# Nanobody variants against the ribosomal processing protease Prp

An arginine on a helix marks the site studied here on the ribosomal processing cysteine protease Prp from Eubacteriales. The site also takes in nonpolar residues of that helix, two strands and a loop. The binder was a 115-residue nanobody. All structures and effects reported here were computed, not measured.

Target sequence: MIKAVIYHNKDGKIKGFKVKGHAGFGTAGNDIVCAAVSAVVYTALGGLDELAGFRNFVERDGYMECHVPDGLNETESYIADIILKTMVIGLRQIEADYSEYIQLRFKEV

Starting nanobody: QVQLVESGGGLVQAGGSLRLSCAASGFTFPIYEMAWYRQAPGKEREWVAAINLRRGTIKYADSVKGRFTISRDNAKNTVYLQMNSLKPEDTAVYYCYVENFAVYWGQGTQVTVSA

Co-folded model of the target and the binder:
């Protein structure tokens, strides 16, 4: 099962995320869910880099973690938040169709 | 600014009814889920009922099925919990839960069911 945690502040701005695990089922179902999650997450990371100007992420075997840096100006902060919310929309759509393979959770920080 | 305003709690005798309300305001982004949780003294907070606003699906904890009904007024961003056939074990603080890209909790409203 893929587990995604979205970190947000008291104002509802996304401050980072963590994704870990593999879809724990069948070659066809596992490949589809892993591919979909990877496409959504890496598109968001590319957007953060190209449009918000930061690459604050750590990647290792079955694990991805990204944090929004504190020093962004107002425009960069807004762009980052919209990109990350767009990522969450994509992850929710995957979870809705493949709920046994991905779990999305939210945590205030 | 986000606000959750809960109401409708109180003291009721077993077999009675109460209707809880939670009005959500100040949200910039759409709400995806509204729910009720409860916490009895000395116990962990537990899920009671939820309505998913994207799919329109409603789910209940087994302990309240057939007795409680969750509903929503979309125009007012208000969720309701109609609680019928109340039992002493339903005594708890009831919390409104709202989720979009973040989670928000109400302050809680006390429900006390006397024997």
């Amino acid at each position: 099962m893929i587990k995604a945690v979205i970190y947000h502040n008291k104002d509802g701005k996304i401050k980072g995320f963590k994704v870990k695990g593999h879809a724990g089922f069948g070659t066809a179902g596992n490949d589809i869910v892993c591919a979909a999650v990877s496409a959504v997450v890496y598109t968001a990371l590319g957007g953060l880099d190209e449009l918000a100007g930061f690459r604050n992420f750590v990647e290792r075997d079955g694990y991805m973690e990204c944090h929004v840096p504190d020093g962004l100006n107002e425009t960069e902060s807004y762009i980052a938040d919209i990109i990350l919310k767009t990522m969450v929309i994509g992850l929710r759509q995957i979870e809705a169709d493949y709920s046994e393979y991905i779990q999305l959770r939210f945590k205030e920080v | 600014q986000v606000q959750l305003v809960e109401s409708g709690g109180g003291l009721v005798q077993a077999g009675g009814s109460l209707r809880l309300s939670c009005a959500a305001s100040g949200f910039t982004f759409p709400i995806y889920e509204m729910a009720w949780y409860r916490q009895a003294p000395g116990k962990e907070r537990e899920w009671v009922a939820a309505i998913n606003l994207r799919r329109g699906t409603i789910k209940y904890a087994d302990s309240v099925k057939g007795r409680f009904t969750i509903s929503r007024d979309n125009a007012k961003n208000t969720v309701y919990l109609q609680m019928n056939s109340l039992k002493p074990e339903d005594t708890a603080v009831y919390y409104c839960y709202v989720e979009n890209f973040a989670v928000y909790w109400g302050q809680g409203t006390q429900v006390t069911v006397s024997a």

Residues are numbered sequentially along each chain, not by an antibody scheme. In the starting model, the binder's Glu99 formed a salt bridge with the target's Arg92, and its Phe101 lay against the target's Lys85, Val88 and Ile89. Every edit was made in the binder, and each variant was compared with the working design, the best one up to that point.

## 1. Val103Ala/Tyr104Trp

With Val103Ala/Tyr104Trp in CDR3, the binder ended up with better predicted binding. Ala103 kept valine's backbone hydrogen bond to target His8 and its packing on target Phe106. Tyr104 had only grazed the target loop of Lys10, Asp11 and Gly12, whereas Trp104 rested against all three, and binder Ala102 gained contact with Gly12. The broader indole may cover this loop better, although the two effects were not separated. Both edits entered the working design.

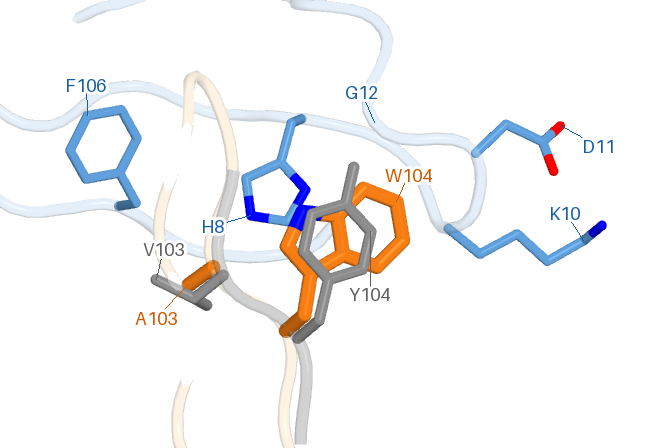
Val103Ala/Tyr104Trp with target His8, Lys10, Asp11, Gly12 and Phe106, showing old side chains in gray, new ones in orange and target residues in blue. Here and below, any dashes link polar atoms that lie close in one sampled model; the discussion ignores those that don't recur across predictions.

## 2. Asn100Glu/Trp104Leu

The Asn100Glu/Trp104Leu variant, set against the working design, was a far weaker predicted binder. Asn100 in CDR3 had made a backbone hydrogen bond to target Arg92, and Trp104 had covered the target loop. The variant could not be placed reliably, so its contacts were unknown. Either the longer glutamate or the loss of the flat ring could have been responsible. Neither edit was kept.

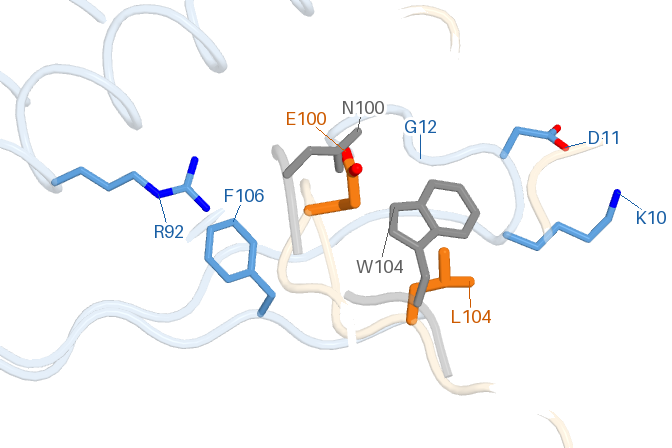
Asn100Glu/Trp104Leu laid onto the earlier design's pose, with target Lys10, Asp11, Gly12, Arg92 and Phe106.

## 3. Arg55Trp

Predicted binding for Arg55Trp was about equal to that of the working design. Arg55 in CDR2 had only brushed target Ala96, and tryptophan found no consistent partner. In this background the position appeared to contribute little with either side chain, and the edit was not adopted.

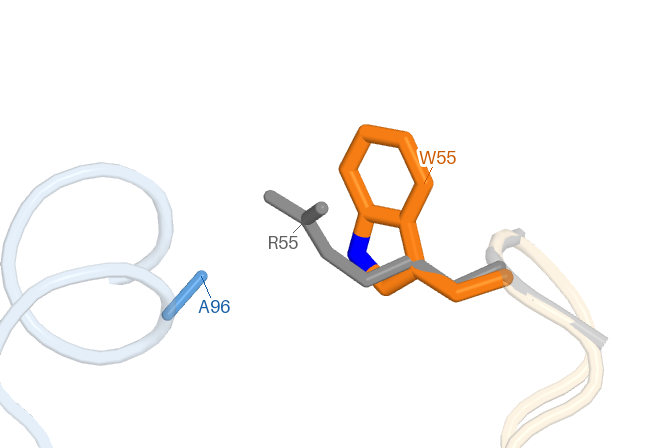
Arg55Trp with target Ala96.

## 4. Tyr32Glu/Trp104Tyr

When Tyr32Glu/Trp104Tyr was introduced into the working design, predicted binding was essentially unchanged. Glu32 in CDR1 lay against target Arg92, as tyrosine had, while Tyr104 again made only glancing contact with the target loop. An acid near the arginine may have offset the poorer coverage, or both edits may have mattered little. The working design stayed as it was.

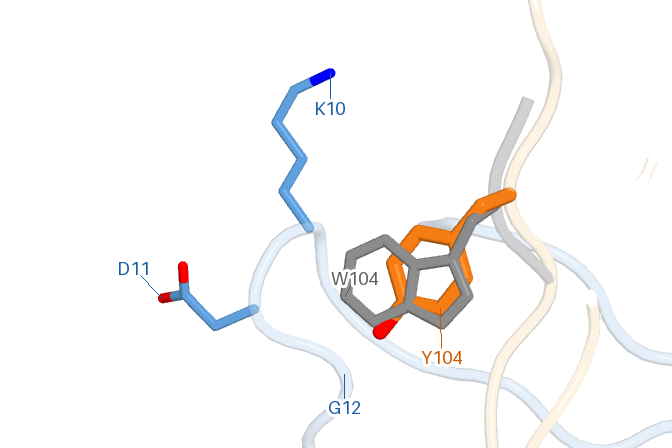
Trp104Tyr with target Lys10, Asp11 and Gly12.

## 5. Asn100Asp

With Asn100Asp, the binder ended up binding better in the prediction. The backbone hydrogen bond to target Arg92 persisted and no new contact appeared. Aspartate is nearly the same shape as asparagine but is negatively charged, so it plausibly added attraction to the arginine without disturbing the fit. The edit was carried forward.

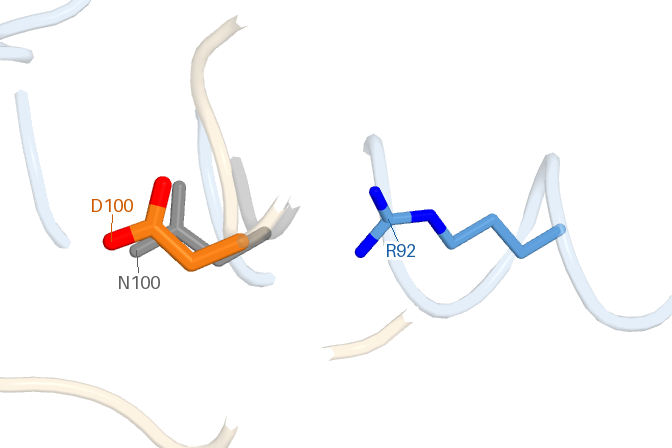
Asn100Asp with target Arg92.

## 6. Thr28Lys/Arg55Trp

The Thr28Lys/Arg55Trp variant was a stronger predicted binder than the working design. Neither threonine nor lysine at CDR1 position 28 made lasting contact with the target. Arg55 by now rested on target Ala96, and Trp55 reached both Ala96 and Gln93, laying a broad ring along the helix.

The contacts pointed toward Trp55, but that edit alone had been neutral in variant 3. Its setting may have changed with Asp100, or Lys28 may have helped indirectly. Both edits joined the working design.

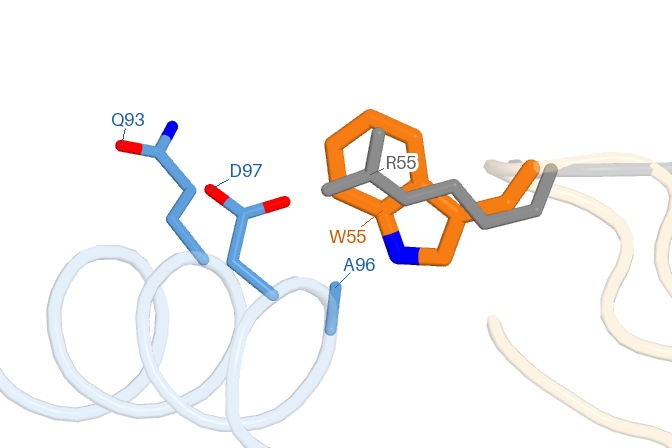
Arg55Trp with target Gln93, Ala96 and Asp97.

## 7. Asp100Ser/Ala103Leu

Predicted binding for Asp100Ser/Ala103Leu was far worse than that of the working design. Ser100 lost the hydrogen bond to target Arg92, while Leu103 kept the contacts with target His8 and Phe106. Elsewhere, binder Trp55 left target Ala96, Trp104 left target Lys10, and Phe29 picked up target Ile82. These scattered changes suggested that the whole binder had shifted, through loss of the acid, the added bulk or both. The pair was discarded.

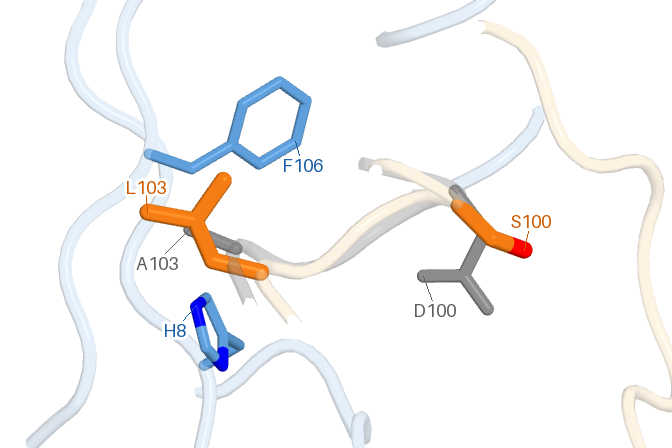
Asp100Ser/Ala103Leu with target His8 and Phe106.

## 8. Tyr32Ile/Phe101Pro

When Tyr32Ile/Phe101Pro was introduced, predicted binding was greatly weakened, and no dependable pose emerged. Tyr32 had lain against target Arg92, and Phe101 in CDR3 against the target's Lys85, Val88 and Ile89. Proline offers much less surface to that largely nonpolar patch and constrains the backbone, making it a plausible cause, though isoleucine may have shared in the loss. Neither edit was retained.

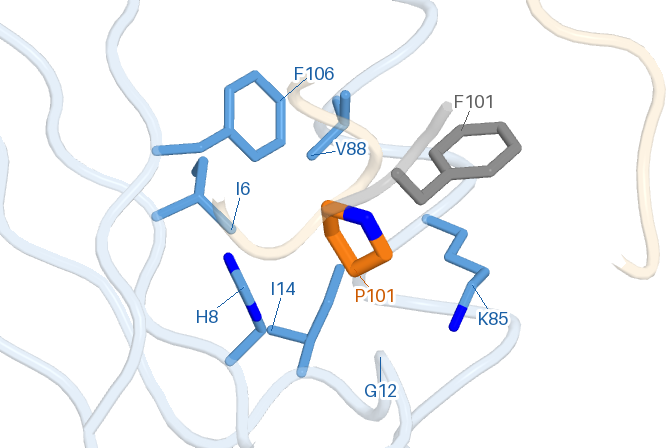
Phe101Pro laid onto the earlier design's pose, with nearby target residues including Ile14, Lys85, Val88 and Phe106.

## 9. Phe29Trp/Ala102Leu

With Phe29Trp/Ala102Leu, the binder ended up with far worse predicted binding and an uncertain position on the target. Phe29 in CDR1 had rested on target Lys85, and Ala102 in CDR3 had sat against target His8 and Gly12. Both edits added bulk at existing contacts, so crowding at either was a reasonable explanation. The working design was unchanged.

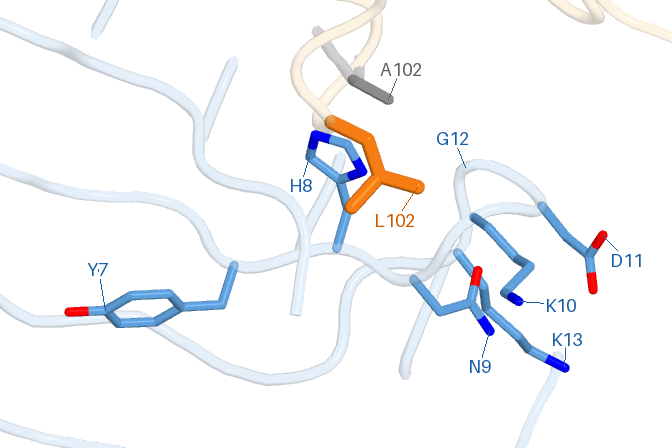
Ala102Leu laid onto the earlier design's pose, with target residues Tyr7 through Lys13.

## 10. Tyr32His/Glu99Ala

The Tyr32His/Glu99Ala variant, set against the working design, was a much weaker predicted binder, with no reliable pose. Both original residues had met target Arg92, Tyr32 by packing and Glu99 in CDR3 through the salt bridge. Glu99 had also touched target Phe106. Alanine cannot pair with the arginine's charge, which probably mattered, but the smaller ring at position 32 was not tested alone. The edits were dropped.

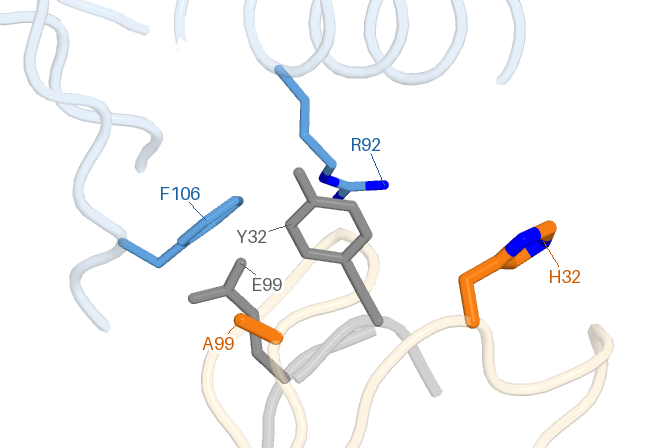
Tyr32His/Glu99Ala with target Arg92 and Phe106.

## 11. Phe29Gln/Trp104Ala

Predicted binding for Phe29Gln/Trp104Ala fell far below that of the working design, and the complex could not be modelled with confidence. The edits removed two aromatic rings, one from target Lys85 and one from the target's Lys10 to Gly12 loop. Polar glutamine and small alanine would be poor substitutes for that packing surface, though their shares in the loss were unknown. Neither was kept.

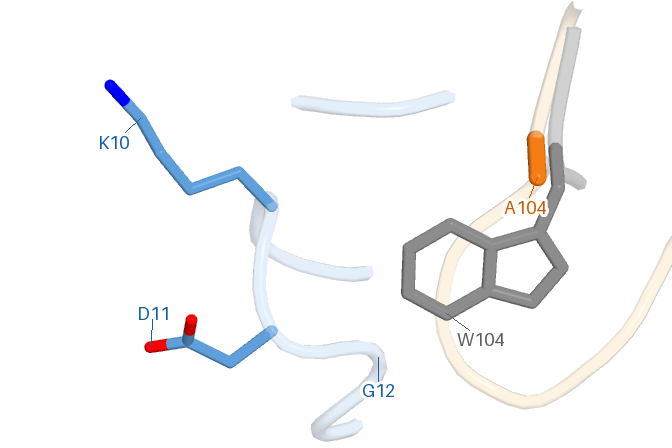
Trp104Ala laid onto the earlier design's pose, with target Lys10, Asp11 and Gly12.

## 12. Asp100Asn/Ala103Val

When Asp100Asn/Ala103Val restored two starting residues, predicted binding was sharply weakened. The contacts did not explain this: both backbone hydrogen bonds, to target Arg92 and His8, survived, and Val103 packed on His8 as well as Phe106. Variant 5 suggested that the lost charge at position 100 accounted for at least part of the decline. The working design kept Asp100 and Ala103.

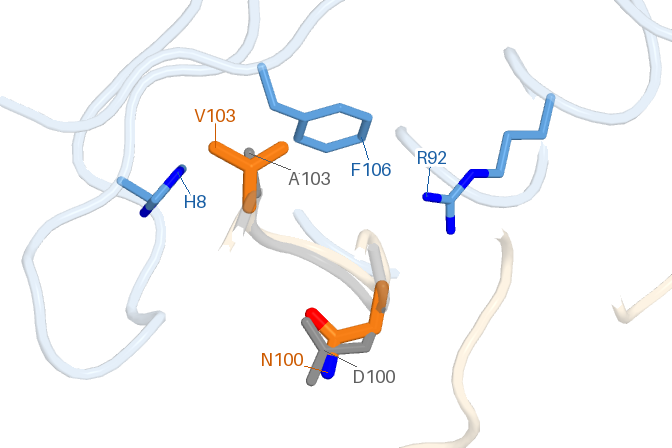
Asp100Asn/Ala103Val with target His8, Arg92 and Phe106.

## 13. Ala102Val

With Ala102Val alone, the binder ended up binding far worse in the prediction and had no trustworthy pose. Alanine had fitted against target His8 and Gly12, and valine adds just two methyl groups, branching close to the backbone. The result suggested very little spare room there, consistent with the leucine in variant 9. Ala102 was retained.

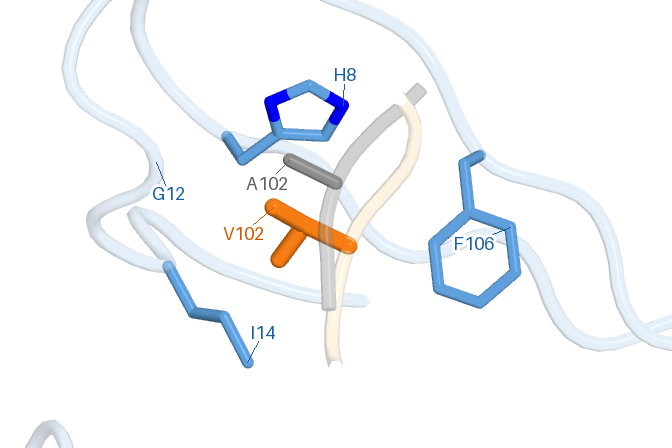
Ala102Val with target His8, Gly12, Ile14 and Phe106.

## 14. Asp100Tyr/Ala103Val

The Asp100Tyr/Ala103Val variant was a far weaker predicted binder than the working design. Asp100 and Ala103 had hydrogen-bonded through the backbone to target Arg92 and His8, respectively. Variant 12, which also carried Val103, had kept both bonds, whereas this one could not be placed reliably. The difference suggested that a bulky ring fitted position 100 less well than asparagine. The pair was not adopted.

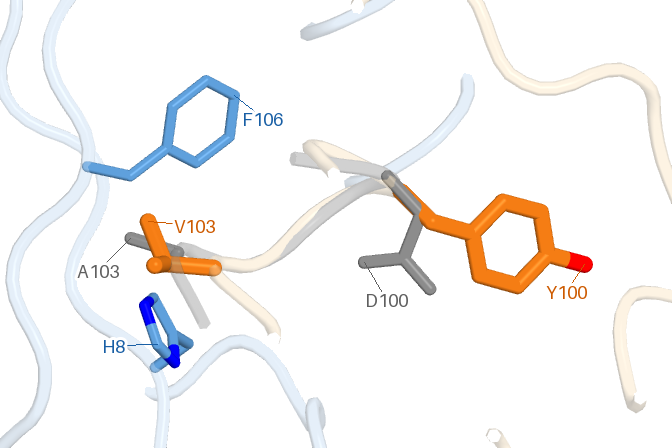
Asp100Tyr/Ala103Val with target His8 and Phe106.

## 15. Tyr32Asp/Phe101Asp

Predicted binding for Tyr32Asp/Phe101Asp was much worse than that of the working design, with no settled pose. Position 32, beside target Arg92, had accepted an acid in variant 4, albeit a longer one. Suspicion therefore fell more on Asp101, which would put a charge where phenylalanine had covered the target's nonpolar Val88 and Ile89, although neither edit was isolated. Both were discarded.

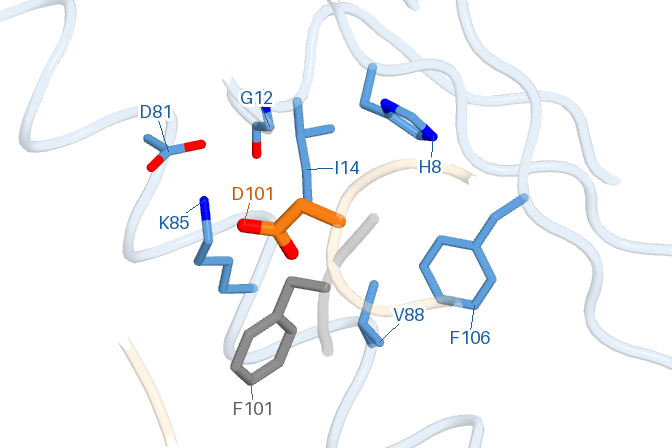
Phe101Asp laid onto the earlier design's pose, with nearby target residues including Ile14, Asp81, Lys85 and Val88.

## 16. Trp55Arg/Ala103Val

When Trp55Arg/Ala103Val was introduced into the working design, predicted binding was weakened. Arg55 still touched target Ala96 but lacked tryptophan's contact with Gln93. Val103 made the same contacts with target His8 and Phe106 as alanine. Reduced coverage of the helix, a tighter fit at the strands or both could explain the decline. Neither reversion was kept.

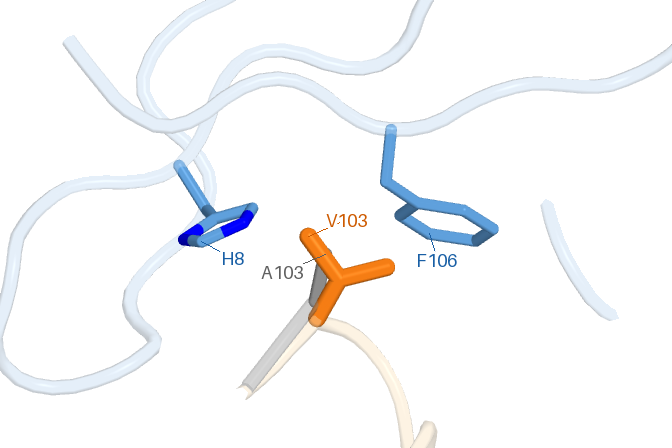
Ala103Val with target His8 and Phe106.

## 17. Trp55Arg/Glu99Tyr

With Trp55Arg/Glu99Tyr, the binder ended up with far worse predicted binding and no reliable placement. Besides removing the indole from target Gln93 and Ala96, the pair replaced the salt-bridge partner of target Arg92 with a large neutral ring. Because Arg55 had been compatible with a defined pose in several earlier designs, the loss of Glu99 was the likelier main cause. The working design stood.

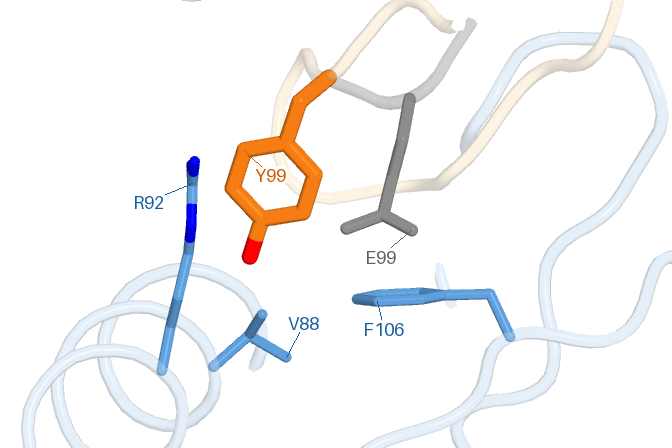
Glu99Tyr with target Val88, Arg92 and Phe106.

## 18. Phe29Pro

The Phe29Pro variant, set against the working design, was a weaker predicted binder. Phenylalanine had lain against target Lys85, whereas proline made no persistent contact. The ring probably contributed by covering the lysine's hydrocarbon stem, although proline may also have reshaped CDR1. Phe29 was retained.

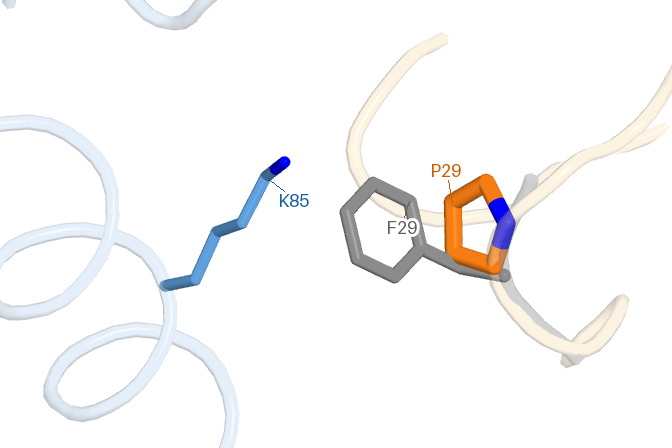
Phe29Pro with target Lys85.

## 19. Phe29Tyr/Trp55Asp

Predicted binding for Phe29Tyr/Trp55Asp was far worse than that of the working design, and the pose was uncertain. Tyrosine added a hydroxyl to the ring that had met target Lys85, and aspartate replaced the indole on target Gln93 and Ala96 with a short, charged group. The latter was the larger chemical change, but either could have disrupted packing. Neither edit was carried forward.

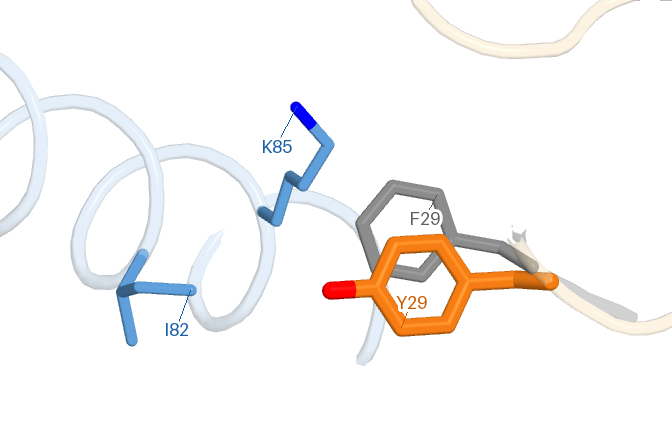
Phe29Tyr laid onto the earlier design's pose, with target Ile82 and Lys85.

## Final design and site preferences

The best design overall was variant 6, which differed from the start by Thr28Lys/Arg55Trp/Asn100Asp/Val103Ala/Tyr104Trp. It was predicted to bind far better than the starting nanobody, with a confidently modelled interface.

Final nanobody: QVQLVESGGGLVQAGGSLRLSCAASGFKFPIYEMAWYRQAPGKEREWVAAINLRWGTIKYADSVKGRFTISRDNAKNTVYLQMNSLKPEDTAVYYCYVEDFAAWWGQGTQVTVSA

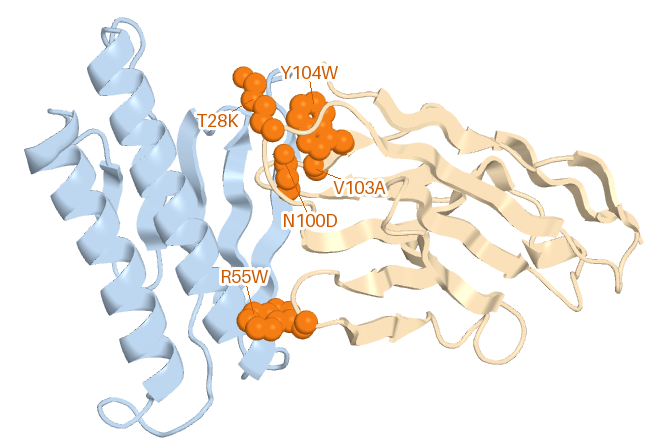
The whole final complex, with the target in pale blue, the binder in pale orange and side chains that differ from the start as orange spheres.

The predictions favored an interface carried mainly by binder residues 99 to 104 in CDR3. Target Arg92 was best served by Glu99 as a salt-bridge partner and a short acid, aspartate, at position 100, with Tyr32 alongside. The target's Lys85, Val88 and Ile89 suited the nonpolar ring of Phe101. Against the target's His8, Gly12 and Phe106, small residues were favored, most clearly Ala102 and, less certainly, Ala103.

Around this core the predictions favored aromatic binder residues: Phe29 on target Lys85, Trp55 on target Gln93 and Ala96, and Trp104 on the target's Lys10 to Gly12 loop. The benefit of each tryptophan was seen only in paired edits, and Lys28 had no evident contact role. On single-edit evidence, the changes to avoid were added bulk at position 102, proline at 29 and a neutral amide in place of Asp100. Paired edits also argued against losing Glu99, putting a charge or proline at 101, and shrinking 104 to a nonaromatic side chain.